# Reading a minibinder's interface with a 2'-5' RNA ligase

The starting design was a 63-residue, three-helix minibinder against a 2'-5' RNA ligase from Branchiibius. All structures and binding outcomes here are computed predictions, with no affinity measurements behind them.

Target: MQSLDAVLIAADDARVRDLWSRLQDAGLPSRGDHRSSSNRPHLTLTSAPAFSPACITYAESLADRLPMTLPVAGLRFFDTSNITHLLLTGGDWLDNKVQELRERAGDPHRDRPWTPHITLSGRLSPTQVTRARDVLIDVPGEVTLAAITHWDPQTRRVRPI

Starting binder: SNMTPEEKFEAGLAELREAVRSGTESADAALNKILIKLVFNGSDVDLAKELVDEIDEALDAEN

In silico complex, binder last:
């Protein structure tokens, strides 16, 4: 499963990494626990087994519109897993562009609405949710997308689009 | 599939162990196949990615 991801400007990358560190300091599951050199704050646009050249060309046209600033709607927890994330709002234009990208990619979840988000935690128990809310204060009100990257887990390569 | 996240973790770890033991494919290729199975079987992508990272780290801890 490959992905096309948006990465953040350096200042917002650092802010998200600080949130990851707060979870770690509290002894909570964090995205920062994963030591892969490719592990960085990101917003996934689409995932698929592979991307055609035409799909990559479409992603390049989207990357040409960056940088782009998105509002943070707030801190959220996914049902059942309680994976904590920053929920973003993409707006009509970006939401439509990403839905087209997902169709071109053959994303297995392309029939679902795209929900732009930045993951902060691993899976949390109900008790850990309360503790995560206590440490994840003063979250950013917005984030700026800087570039799009292509992740290939078979090669462990991240490349700019 | 009606598997719990814990059952998905254990099944995936067993699959990764066998792939590494048999030498039929690289650990990275096996992890990618596990991720594809989880996503195509209806798991949320964030949960599937987190489980695959947990599986990878669990095997590393054994070695």

The binder's second helix laid L35, I36, V39 and F40 against target M1, with V39 and F40 also reaching target P108. Its third helix was more polar: D46 hydrogen-bonded to target H117 and T119, while E50 and D53 formed salt bridges with target R31. Binder E6, in the first helix, and E54 both paired with target R123.

## Step 1: F40→N

With F40→N, the binder was predicted to grip the target far worse. The phenylalanine, in helix 2, had rested against target M1, P49 and P108, and the variant could not be placed reliably. A small polar amide probably covers this nonpolar patch poorly.

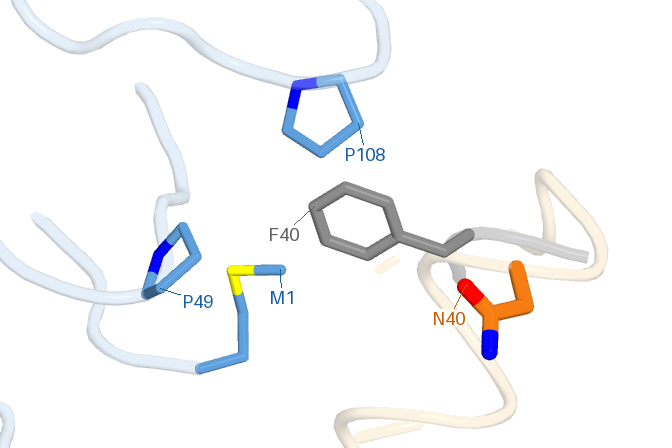
F40→N beside target M1, P49 and P108, with the old side chain gray, the new one orange and target residues blue. Here and below, any dashes link polar atoms that lie close in one sampled model; the description keeps to bonds found in a majority of the models.

## Step 2: P5→I

All told, the P5→I variant was predicted to bind far more strongly, and it became the best design so far. Proline in helix 1 had only grazed target R123, whereas isoleucine lay against T80, S81 and R123. Elsewhere, binder D46 gained contact with target I83, while binder L51, D56 and E57 lost contacts. The added packing plausibly outweighed those losses.

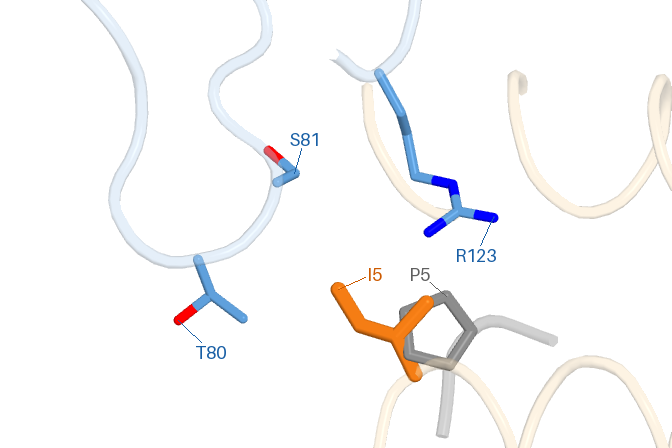
P5→I with target T80, S81 and R123.

## Step 3: S43→D

S43→D rendered the binder less potent in the prediction and was dropped. This loop serine had brushed target H109, and aspartate brushed R112 as well, without forming a salt bridge. Binder D46 lost its contact with target I83, but E57 regained a hydrogen bond to target H34, so the contacts offer no clear explanation.

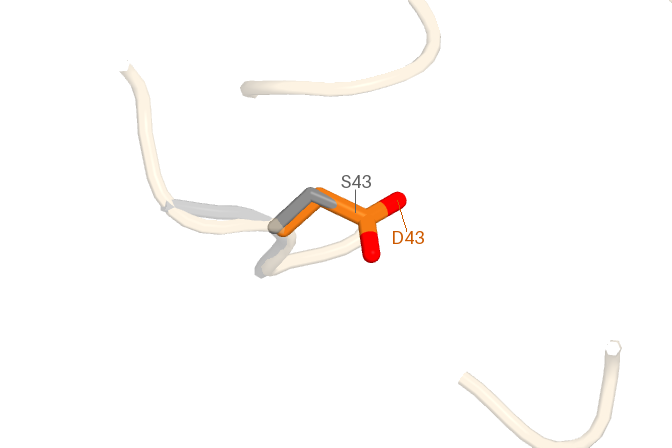
S43→D, with no target residue near enough to draw.

## Step 4: E50→D

Binding was computed for E50→D, which neither helped nor hurt appreciably, so E50 stayed. This helix 3 glutamate had bridged to target R31 and touched I83 and G122. The shorter aspartate paired with R123 instead, and the new arginine partner may have compensated for the old.

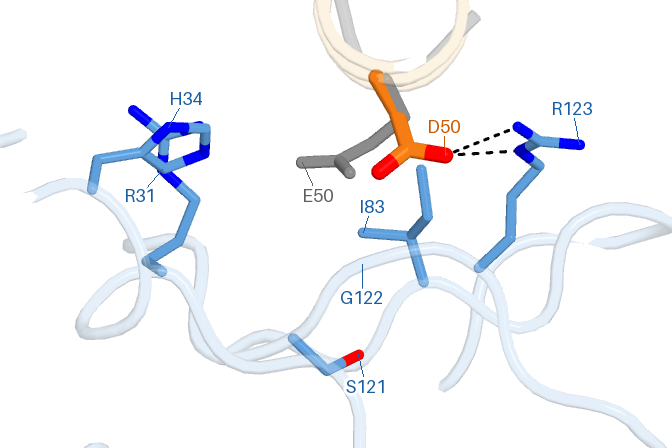
E50→D amid target R31, I83, G122 and R123.

## Step 5: V39→P

The thing to know about V39→P is that it greatly weakened the predicted interaction, and it was discarded. Valine had nestled against target M1, P108 and H109, with a backbone hydrogen bond to H109. The variant had no dependable binding geometry. Proline lacks a backbone NH and probably distorted this part of helix 2.

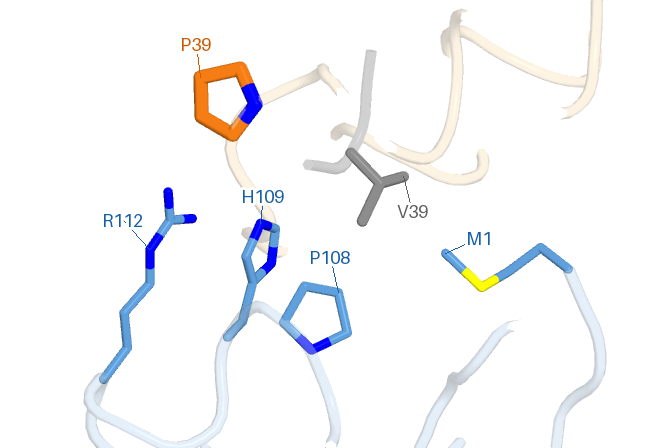
V39→P overlaid on the earlier pose, with target M1, P108 and H109.

## Step 6: L35→M

With L35→M, the modelled grip improved, and the substitution was kept. Both side chains met target M1 from helix 2, so the contacts do not explain the gain, though flexible methionine may have fitted more snugly. Binder K49 also came near the like-charged target R31.

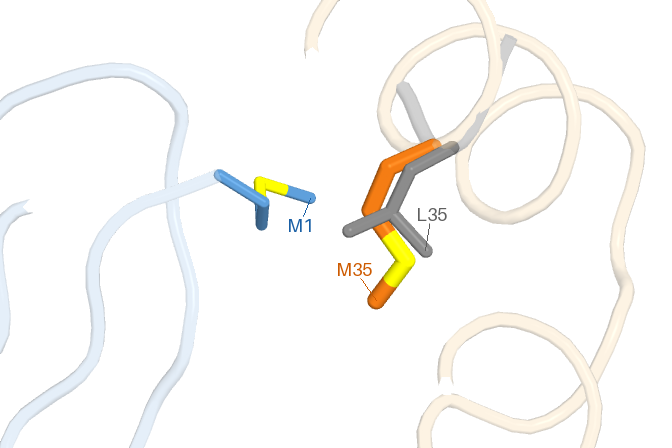
L35→M next to target M1.

## Step 7: L51→E

All told, the L51→E variant was expected to bind far more weakly and was set aside. Leucine in helix 3 had only skimmed target R123, yet its replacement left no credible complex. It may have supported the binder's own helical packing, a job that charged glutamate does badly.

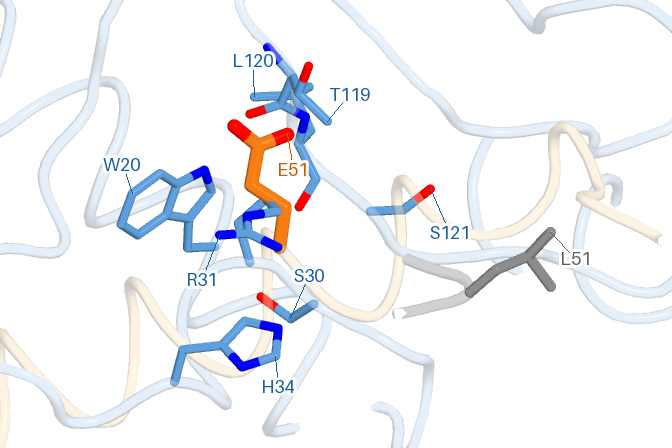
L51→E overlaid on the earlier pose, with target residues including R31, H34 and S121.

## Step 8: S43→E, V45→T and E50→P

Together, S43→E, V45→T and E50→P rendered the binder far less potent in the model, and none was kept. Binder S43 and V45 had made glancing contacts near target H109, while E50 had bridged to target R31. No convincing pose emerged. Proline within helix 3 is the natural suspect, but it was not tested alone.

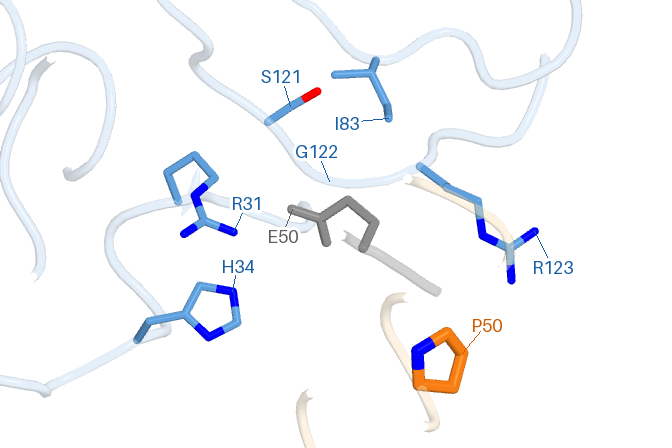
E50→P overlaid on the earlier pose, with target R31, I83 and G122.

## Step 9: I36→H, D44→F and E57→A

Binding was predicted for I36→H, D44→F and E57→A, which jointly hurt it severely and were discarded. Binder I36 had leaned on target M1, loop residue D44 had paired with target R112, and E57 had grazed target H34. The variant could not be positioned confidently. Disturbed packing, the lost charge pair or both could be responsible.

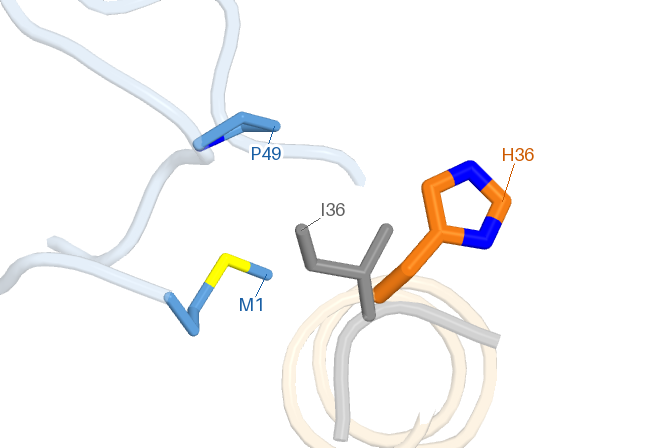
I36→H overlaid on the earlier pose, with target M1 and P49.

## Step 10: A27→R

A27→R left the predicted interaction essentially alone and was not adopted. Neither side chain made a lasting target contact from this helix 2 position, so the added charge apparently had nothing to engage.

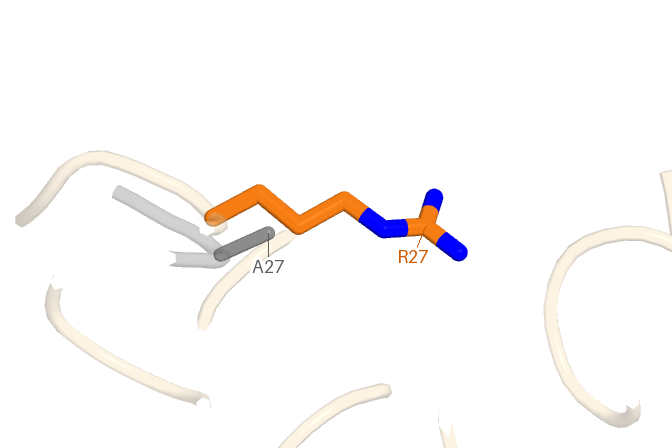
A27→R, with no target residue within drawing range.

## Step 11: N41→S, S43→T and D53→H

With N41→S, S43→T and D53→H, the binder was predicted to grip better, and all three were carried forward. Binder position 41 still had no steady partner, and position 43 still brushed target H109. In helix 3, histidine kept the aspartate's contact with target H34 but gave up its salt bridge to R31. These contacts do not account for the gain, and no single substitution can be credited.

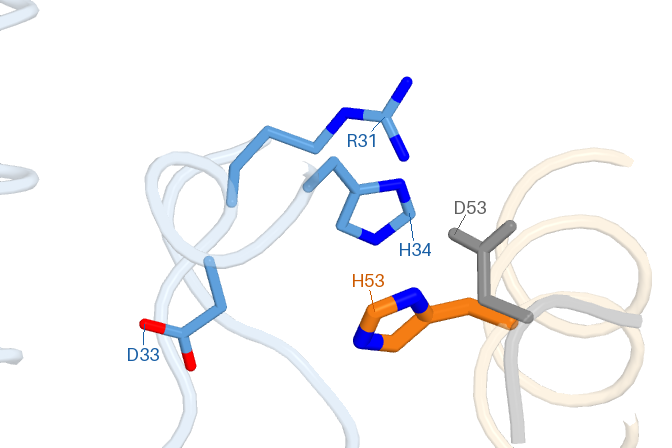
D53→H with target R31, D33 and H34.

## Step 12: I5→M, D46→Y and K49→R

All told, the I5→M, D46→Y and K49→R variant showed about the same computed binding and was not kept. Methionine retained isoleucine's partners. Tyrosine still lay against target F78 and H117 but lost aspartate's hydrogen bonds to H117 and T119. Where lysine had sat near target R31, arginine formed a salt bridge to target D5 and a hydrogen bond to T44. Gains and losses may have cancelled.

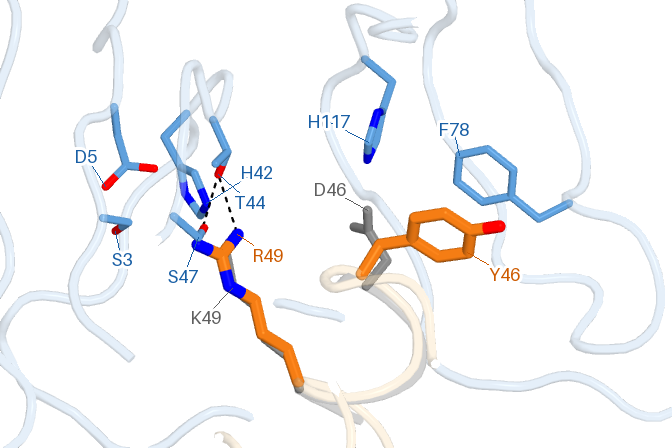
D46→Y and K49→R with target D5, T44, F78 and H117.

## Step 13: D28→E

D28→E rendered the binder neither more nor less potent in the prediction, so D28 remained. Both acids reached from helix 2 to form a salt bridge with target R156. The longer glutamate added some packing there, without evident benefit.

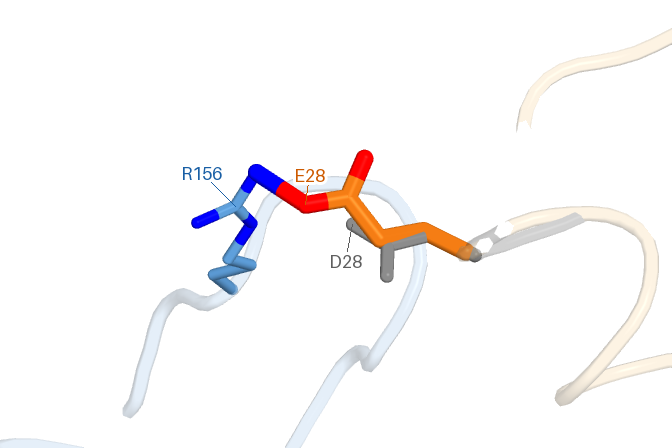
D28→E facing target R156.

## Step 14: E54→D

Binding was modelled for E54→D, which made little difference and was not retained. The shorter acid in helix 3 preserved the salt bridge to target R123, perhaps because arginine's flexible side chain can accommodate either length.

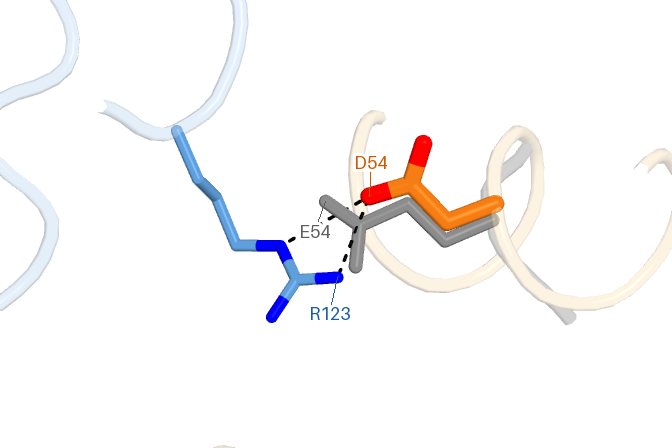
E54→D facing target R123.

## Step 15: E54→W

The thing to know about E54→W is that it weakened the predicted interaction, so E54 stayed. Tryptophan lay against target R123 but could not form the salt bridge, and binder E50 lost contact with target I83. Since aspartate was tolerated here, negative charge appears more useful than bulk.

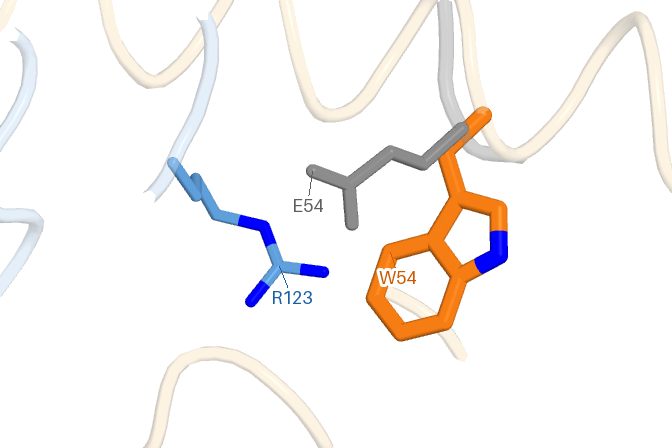
E54→W beside target R123.

## Step 16: D46→N, K49→E and E54→D

With D46→N, K49→E and E54→D, the predicted grip was far worse, and the set was dropped. No reliable pose remained to compare with the old contacts: D46 with target H117 and T119, K49 near target R31, and E54 with target R123. E54→D alone had been tolerated, which points toward the other two substitutions without separating them. Relieving the apparent repulsion at position 49 was evidently no guarantee of improvement.

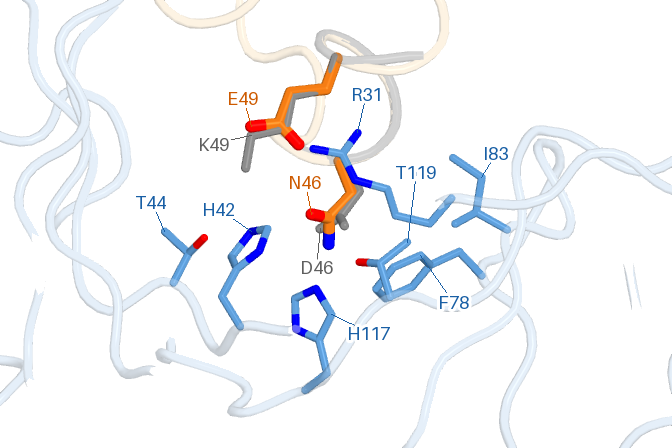
D46→N and K49→E overlaid on the earlier pose, with target R31, T44, H117 and T119.

## What this target wants from a binder

The best design overall came from step 11 and carried P5→I, L35→M, N41→S, S43→T and D53→H. It had a confidently modelled interface and far better predicted binding than the start.

Final binder: SNMTIEEKFEAGLAELREAVRSGTESADAALNKIMIKLVFSGTDVDLAKELVHEIDEALDAEN

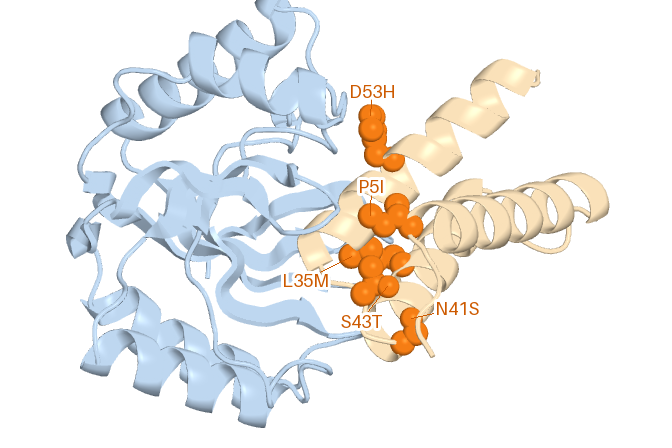
The final complex, with the target pale blue, the binder pale orange and side chains that differ from the start as orange spheres.

The predictions favor nonpolar side chains at two sites. Binder M35, I36, V39 and F40 covered the patch formed by target M1, P49 and P108, while I5 reached target T80, S81 and R123.

They also favor acids facing the target's arginines: binder D28 at R156, E50 at R31, and E6 and E54 at R123. Either acid length served at positions 28, 50 and 54. Binder H53 lay against target H34, and D46 hydrogen-bonded to target H117 and T119, although a variant with both Y46 and R49 held level without those bonds.

The predictions argue against asparagine at binder position 40, proline at 39, aspartate at 43, tryptophan at 54 and glutamate at 51, where leucine seemed to matter despite its modest contact with the target.